# Design review: an antibody Fv against an RNA recognition motif

The target is an RNA recognition motif (RRM) from Candidatus Kentron sp. SD.

Target sequence: MKKLRVTGFPPIVSKDEIIRVFGNYGTIKEVKKAFGAGIAYVYMTYDYQASKAVKELNGTKILLINFPSFKSSGGTFYFFLYTPSRTME

Starting Fv, numbered sequentially along each chain: VH: EVQLVESGGGLIQPGGSLRLSCSASEFTFSDAYMTWVRQAPGKGLEWVSIISKEGLTVYADSVKGRFSISRDDSRNTLYLQMNSLRAEDTAVYYCARLEYQDEGGYFTHTIVIWGQGTMVTVSS VL: QSALTQPPSASGSPGQSVTISCTGTRSNIGDSDYLSWYQQHPGKAPKLIISEVSKRPSGVPARFSGSKSGNRASLTVSGLQTEDEADYYCSSIDESRDEMVFGTGTKVTVL

The predicted pose of the binder on its target:
């Protein structure tokens, strides 16, 4: 199981929308999303799935119109992903 | 000591506008998440809006589209612009500081300091 | 905006214990780690008493304790004192709605 720290998204992007996006790269064990902060942790079942998500999503431009939470005209944001250290923080 | 002081409350007619200010002291305002919470007379607490240290905002559905939260870090001041006011917006408005922590996916969102409040009355 | 359900009042004599319930849903209490309790004396601003379900901030007396089981949280005031007479509000984040929510409030009376 691999944990990804995900930032860069507007806080209104829902937990379910994050699950949908990362589900394209593998099995999601859990998502923990901060309130009002644009930060989430995505727990993927296998390390290679998390590596694939990082390779394909990190720093990639994302259109807000593809997210049901945004009903207004266009806009973009970026997911920034990294693997937190294994040492206790 | 007193760390948050609200001002700008008063009596206003329905449809009017008010801007609330909250002056912060005794902490690093630019590092803080800030929120507005209101309390109608004789009623409970109701969350209004939050602004992150980066300026990201979220609003309660009851005020979305009518209220705007903002911050000026150079003046250590939080604002709430209230437009299209209604009778149900009558309340004491509290400025408050949120403590936000991230322990690797364990989040804390706790109001640690409250201002004394400013009264907004919306009446004909 | 949803509210967490609290009893409207609770009372006890000095030295007794009072427990206040805060009932919600899976999305705002059961699955949430964000539960806090606030004390509000008449005419005053609220004050933080408990954070993270059971954590007491510095300066809050040890007679205040918090717990959670399922979709219910509890604040217990043991060794009740006259200054504990106040309104008490629970608060959490509703993860399904991405909103901060407060309880309906409980007035504690010291007899």
């Amino acid at each position: 199981m691999k944990k990804l720290r995900v930032t860069g998204f507007p806080p209104i992007v829902s937990k379910d929308e994050i699950i949908r996006v990362f589900g394209n790269y593998g099995t999601i064990k859990e998502v923990k999303k901060a309130f009002g902060a644009g930060i989430a942790y995505v727990y993927m079942t296998y390390d290679y799935q998390a590596s694939k998500a990082v390779k394909e999503l990190n720093g990639t431009k994302i259109l807000l119109i593809n997210f049901p939470s945004f009903k207004s005209s266009g806009g973009t944001f970026y997911f920034f992903l990294y693997t937190p250290s294994r040492t206790m923080e | 000591e007193v760390q948050l002081v609200e001002s700008g409350g008063g009596l206003i007619q329905p449809g009017g506008s008010l801007r609330l200010s909250c002056s912060a002291s005794e902490f690093t305002f630019s590092d803080a998440y800030m929120t507005w919470v209101r309390q109608a007379p004789g009623k409970g607490l109701e969350w209004v809006s939050i602004i992150s240290k980066e300026g990201l905002t979220v609003y309660a559905d009851s005020v979305k589209g009518r209220f705007s939260i903002s911050r000026d870090d150079s003046r250590n001041t939080l604002y709430l612009q209230m437009n299209s006011l209604r009778a149900e917006d009558t309340a004491v408005y509290y400025c408050a500081r949120l403590e936000y922590q991230d322990e690797g996916g364990y989040f804390t969102h706790t109001i640690v300091i409250w201002g004394q409040g400013t009264m907004v009355t919306v009446s004909s | 905006q949803s509210a967490l359900t609290q009893p409207p009042s609770a009372s006890g004599s000095p030295g007794q214990s009072v427990t206040i319930s805060c009932t919600g849903t899976r999305s705002n209490i059961g699955d949430s780690d964000y539960l806090s309790w606030y004390q509000q004396h008449p005419g005053k601003a609220p004050k933080l008493i408990i954070s993270e379900v059971s954590k007491r901030p510095s300066g809050v007396p040890a007679r205040f304790s918090g717990s959670k089981s399922g979709n219910r949280a509890s604040l217990t005031v043991s060794g009740l004192q006259t200054e504990d007479e106040a309104d008490y509000y629970c608060s959490s984040i509703d993860e399904s709605r991405d909103e901060m929510v407060f309880g309906t409030g409980t007035k504690v009376t010291v007899l």

Every structure and binding outcome described here comes from computational prediction rather than measurement.

## CDR-H1 and CDR-H3

The model says VH Y33F strengthens the interface. Both rings rest against target Ala37, so the contacts do not explain the gain, though shedding the hydroxyl may suit that small nonpolar residue. This variant becomes the working design.

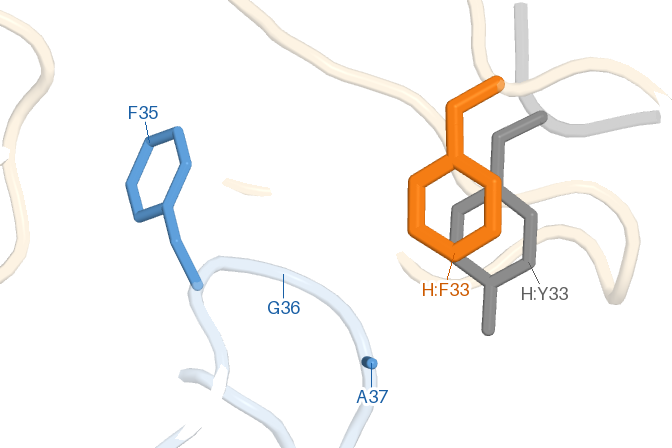
VH Y33F beside target Phe35, Gly36 and Ala37, with the old side chain gray, the new one orange and target residues blue. Throughout, dashed lines are the polar contacts of just the one model drawn; the description keeps to bonds found in a majority of the models.

For VH G104D, predicted affinity drops sharply. VH Gly104 hydrogen-bonds through its backbone to target Lys3. Although aspartate might seem a good partner for lysine, the variant cannot be placed reliably on the target. The loop may need glycine's small size or backbone freedom, and glycine stays.

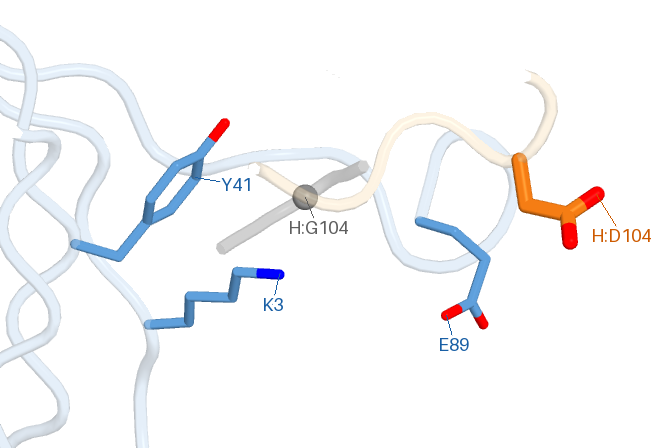
VH G104D laid onto the earlier design's pose, near target Lys3, Tyr41 and Glu89.

Relative to the working design, VH F107Y makes the predicted interaction weaker. VH Phe107 lies against target Lys32, Lys33, Ala34, Ile39 and Tyr41. Tyrosine keeps all but Ile39, while VL Asp98 picks up target Phe35. The hydroxyl may be awkward to accommodate among these side chains, and phenylalanine is retained.

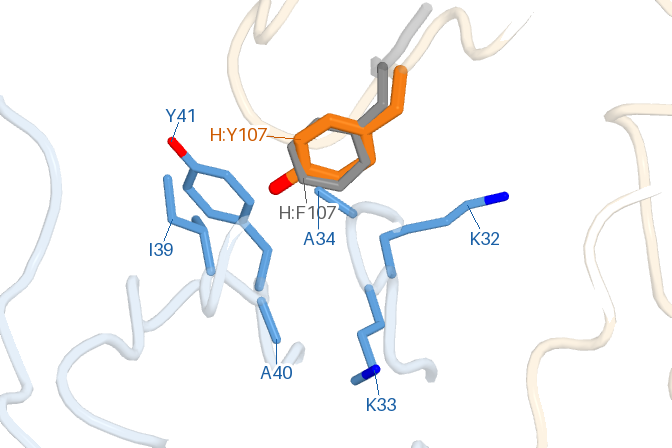
VH F107Y among target Lys32, Lys33, Ala34, Ile39 and Tyr41.

With VH F33Y/V58A/F107D/H109E in place, the target is predicted to be engaged far worse than by the working design, and no dependable binding mode emerges. The set undoes the earlier gain and shortens VH Val58 beside target Pro11. It also puts acids in place of VH Phe107 and VH His109, which both cover target Ala34. Burying charge could be costly, but no single substitution can be blamed, and none is kept.

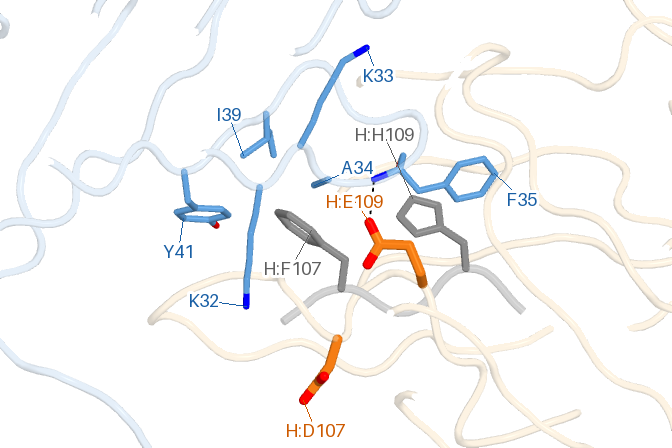
VH F107D/H109E with target Lys32 through Phe35, Ile39 and Tyr41.

## The VL loops and accompanying VH sites

According to the model, VL M100Y leaves the interface about as strong as before. Tyrosine takes over methionine's contact with target Phe35. Elsewhere, VH Val58 reaches that same ring, and VH Phe107 loses target Ile39. The site appears to accept either bulky side chain, and methionine stays.

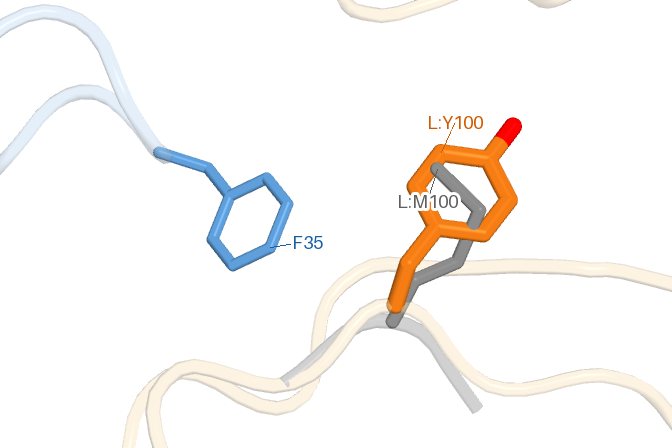
VL M100Y next to target Phe35.

For VH V58A/F107D with VL E95D/E99I, predicted affinity is far lower, and the complex has no trustworthy arrangement. In the working design, VL Glu95 forms a salt bridge with target Lys15, and VL Glu99 only grazes target Phe35. The VH pair recurs from the previous combination and again strips away nonpolar surface, making it a plausible but unproven cause. The set is dropped.

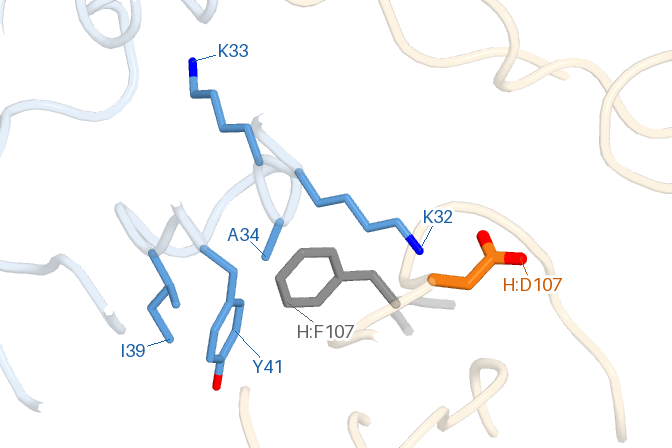
VH F107D with target Lys32, Lys33, Ala34, Ile39 and Tyr41.

Compared with the working design, VL Y34W makes the modelled interaction neither stronger nor weaker. Tyrosine hydrogen-bonds to the backbone of target Lys33, whereas tryptophan only brushes that residue. The bond therefore seems dispensable, but the swap brings no benefit and is not adopted.

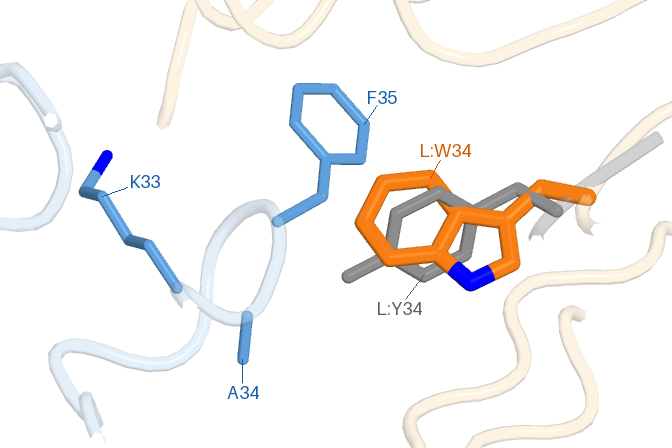
VL Y34W beside target Lys33, Ala34 and Phe35.

With VH S52Y in place, computed engagement is far poorer than for the working design. VH Ser52, in CDR-H2, sits just within reach of target Gly36, and the tyrosine variant finds no convincing fit. There is probably too little room for a ring so near the target backbone. Serine remains.

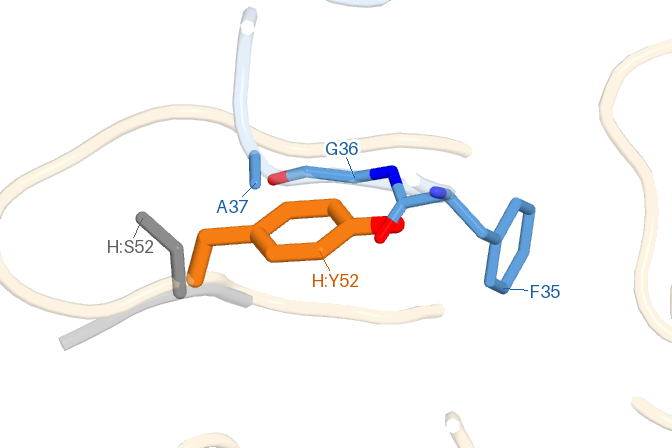
VH S52Y laid onto the earlier design's pose, by target Phe35, Gly36 and Ala37.

The model says VL D33Y leaves interface strength essentially intact. VL Asp33 pairs with target Lys32 in the starting Fv but has no consistent contact in the working design, and tyrosine merely skims that lysine. The position seems to contribute little, and aspartate is left in place.

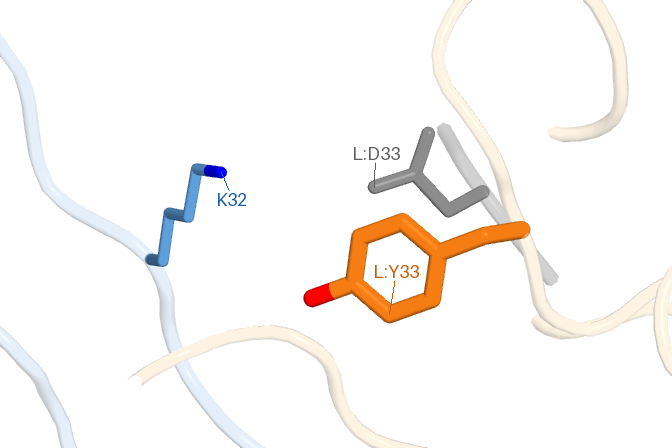
VL D33Y near target Lys32.

For VH Y100S/G104R with VL Y34W/D98Y, expected affinity falls steeply, leaving no reliable placement. The set removes the VH Tyr100 ring from target Ala34 and Ala37 and replaces VH Gly104. It also removes VL Asp98, which touches target Ser14 and forms a salt bridge with target Lys33. Since VL Y34W is neutral alone, suspicion falls on the others, whose effects cannot be separated here. None carries forward.

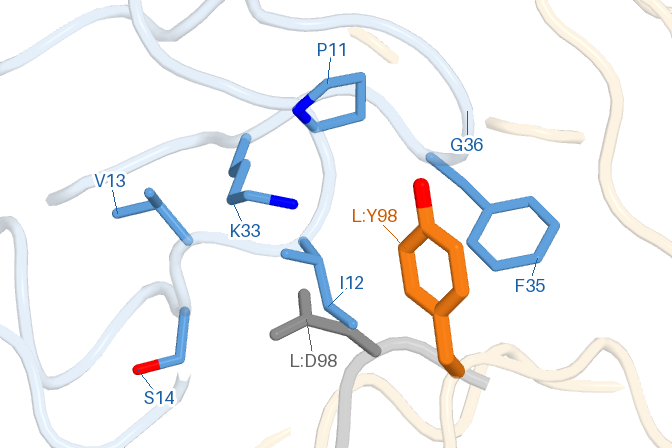
VL D98Y with target Pro11 through Ser14, Lys33, Phe35 and Gly36.

## The middle of CDR-H3

Relative to the working design, VH G104N makes the predicted interaction much weaker. The model can no longer position the Fv with assurance, so the fate of the backbone bond to target Lys3 is unknown. Because neutral asparagine fares like aspartate, size or backbone geometry is a likelier explanation than charge. Glycine stays.

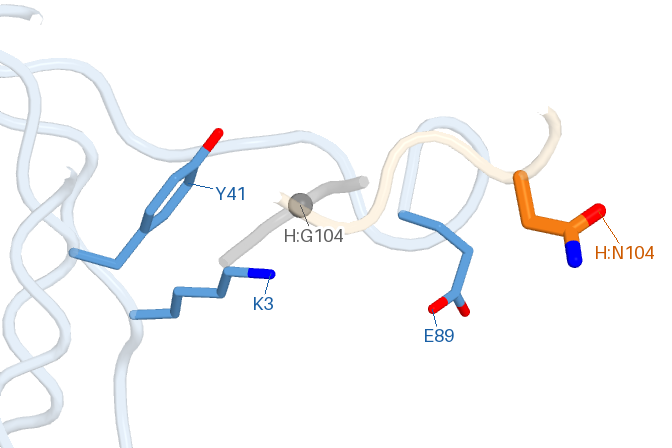
VH G104N laid onto the earlier design's pose, near target Lys3, Tyr41 and Glu89.

With VH L56G/D102A/G104P and VL I93L in place, modelled engagement is far worse, and the binding mode becomes uncertain. Alanine cannot reproduce VH Asp102's salt bridge to target Arg5 or its hydrogen bond to target Tyr41. The set also removes VH Leu56 from target Pro11 and Ala37 and reshapes VL Ile93 against target Phe35. Replacing VH Gly104 might alone explain the result, so this discarded design says little about the other sites.

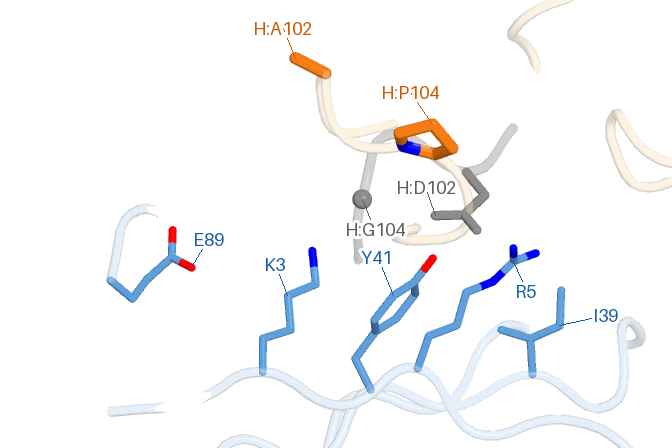
VH D102A/G104P with target Lys3, Arg5, Ile39, Tyr41 and Glu89.

The model says VH Y100Q greatly weakens the interface. Tyrosine covers target Ala34 and Ala37, while the glutamine variant yields no credible complex. A flexible polar side chain probably cannot replace a broad ring over those methyl groups. Tyrosine is retained.

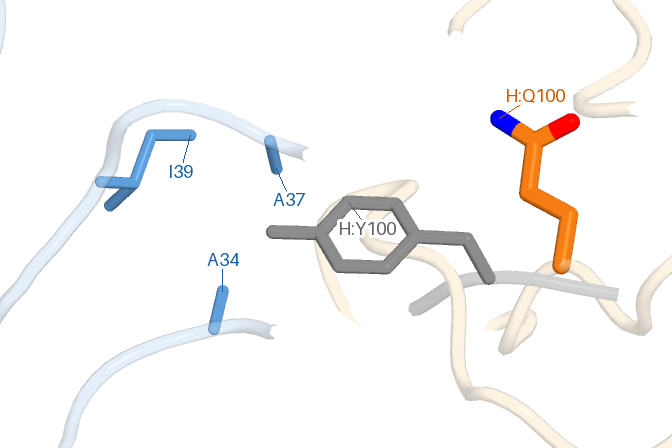
VH Y100Q laid onto the earlier design's pose, beside target Ala34, Ala37 and Ile39.

## CDR-H2 and the surroundings of target Phe35

For VH L56I, predicted affinity goes down. Leucine spans target Pro11 and Ala37, whereas isoleucine reaches only Pro11. A new hydrogen bond from VL Asp98 to the backbone of target Gly36 does not make up the difference. Branching close to the backbone may fit poorly here, and the substitution is set aside.

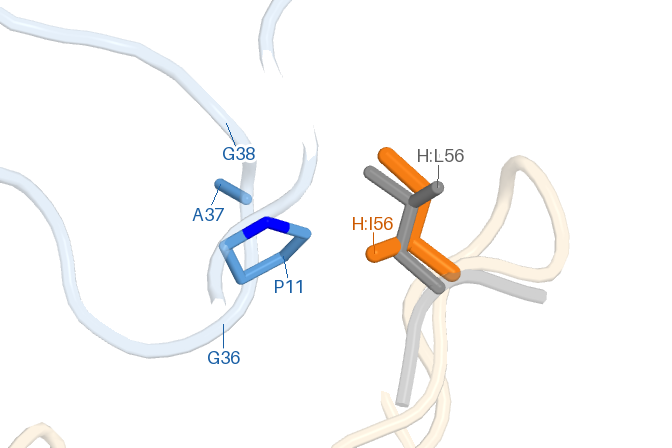
VH L56I near target Pro11, Gly36, Ala37 and Gly38.

Against the working design, VH H109Q makes the predicted interaction stronger. Like histidine, glutamine lies against target Phe35 and hydrogen-bonds to its backbone, but it gives up target Ala34. No added contact explains the gain, though a more flexible side chain may form that bond with better geometry. VH Gln109 joins VH Phe33 in the working design.

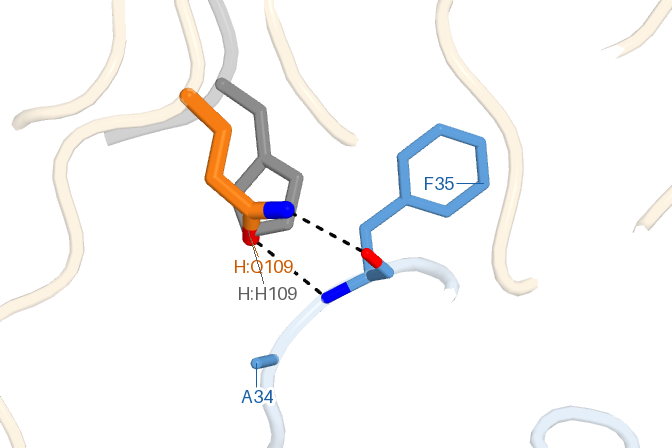
VH H109Q beside target Ala34 and Phe35.

With VH E54D in place, the target is expected to be engaged about as well as by the working design. Neither acid makes a lasting contact with it, which fits the lack of effect. Glutamate stays.

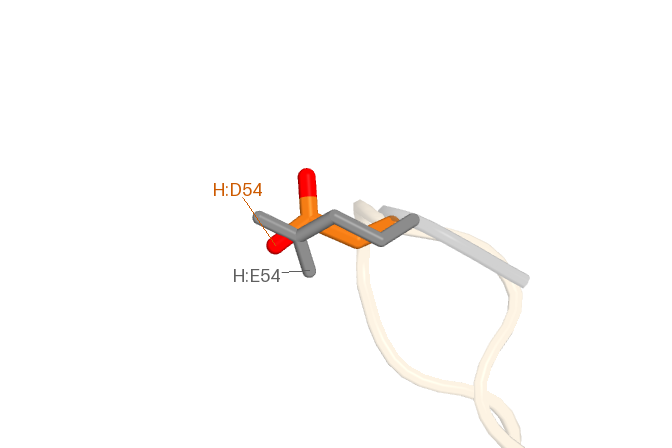
VH E54D, with no target residue close enough to be drawn.

The model says VH L56N/V58L/L98F with VL S96N strengthens the interface. Where VH Val58 meets only target Pro11, leucine also reaches target Ile12, Phe35 and Gly36. VH Phe98 brings a previously unengaged position against target Phe35. VH Asn56 keeps target Pro11, by now the only partner of the leucine it replaces, and VL Asn96 makes a new, marginal contact with target Lys15.

Elsewhere, VL Tyr34 gains a hydrogen bond to target Lys32. VL Glu95 adds a salt bridge to that lysine and a hydrogen bond to the backbone of target Lys33, while VH Phe107 loses target Ile39. Fuller enclosure of target Phe35 is a plausible reason for the gain, but no substitution is tested alone. The whole set is carried forward.

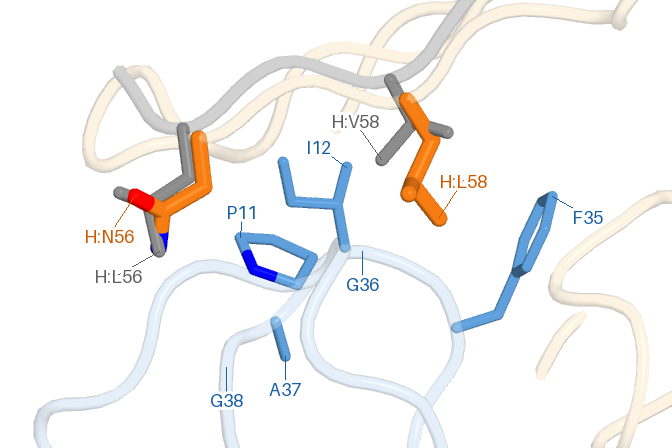
VH L56N/V58L with target Pro11, Ile12 and Phe35 through Gly38.

## The interface as a whole

The best design combines VH Y33F/L56N/V58L/L98F/H109Q with VL S96N. It is predicted to bind far better than the starting Fv, with moderate confidence in the modelled interface.

Final sequence: VH: EVQLVESGGGLIQPGGSLRLSCSASEFTFSDAFMTWVRQAPGKGLEWVSIISKEGNTLYADSVKGRFSISRDDSRNTLYLQMNSLRAEDTAVYYCARFEYQDEGGYFTQTIVIWGQGTMVTVSS VL: QSALTQPPSASGSPGQSVTISCTGTRSNIGDSDYLSWYQQHPGKAPKLIISEVSKRPSGVPARFSGSKSGNRASLTVSGLQTEDEADYYCSSIDENRDEMVFGTGTKVTVL

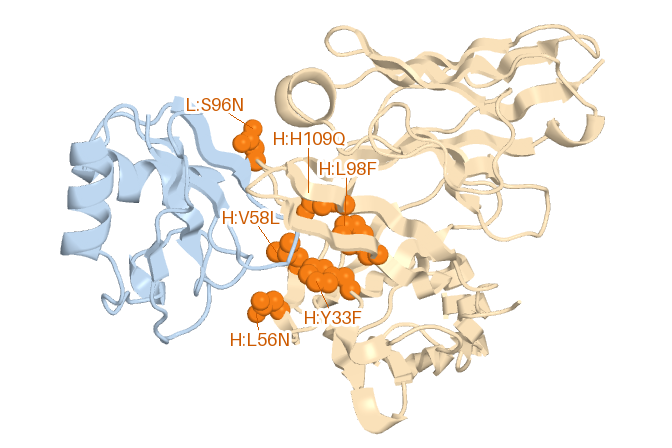
The final complex, with the target pale blue, the binder pale orange and side chains that differ from the start shown as orange spheres.

The predictions favor a nonpolar pocket around target Phe35, lined by VH Trp47, Ile50, Leu58 and Phe98 and by VL Ile93 and Met100, with glutamine at VH 109 bonding to the target backbone. Beside it, they favor aromatic rings: phenylalanine at VH 33 against target Ala37, tyrosine at VH 100 over target Ala34 and Ala37, and phenylalanine at VH 107 against target Lys32 through Ala34 and Tyr41.

Acidic side chains meet the target's basic residues in the final model. VH Asp102 pairs with target Arg5, VL Glu95 with target Lys15 and Lys32, and VL Asp98 with target Lys33, although no design isolates their value. The single substitutions tried at VH 54 and at VL 33, 34 and 100 make little predicted difference.

The predictions also favor keeping glycine at VH 104 and a small residue at VH 52. They argue against losing the ring at VH 100, adding polarity at VH 107 or placing isoleucine at VH 56.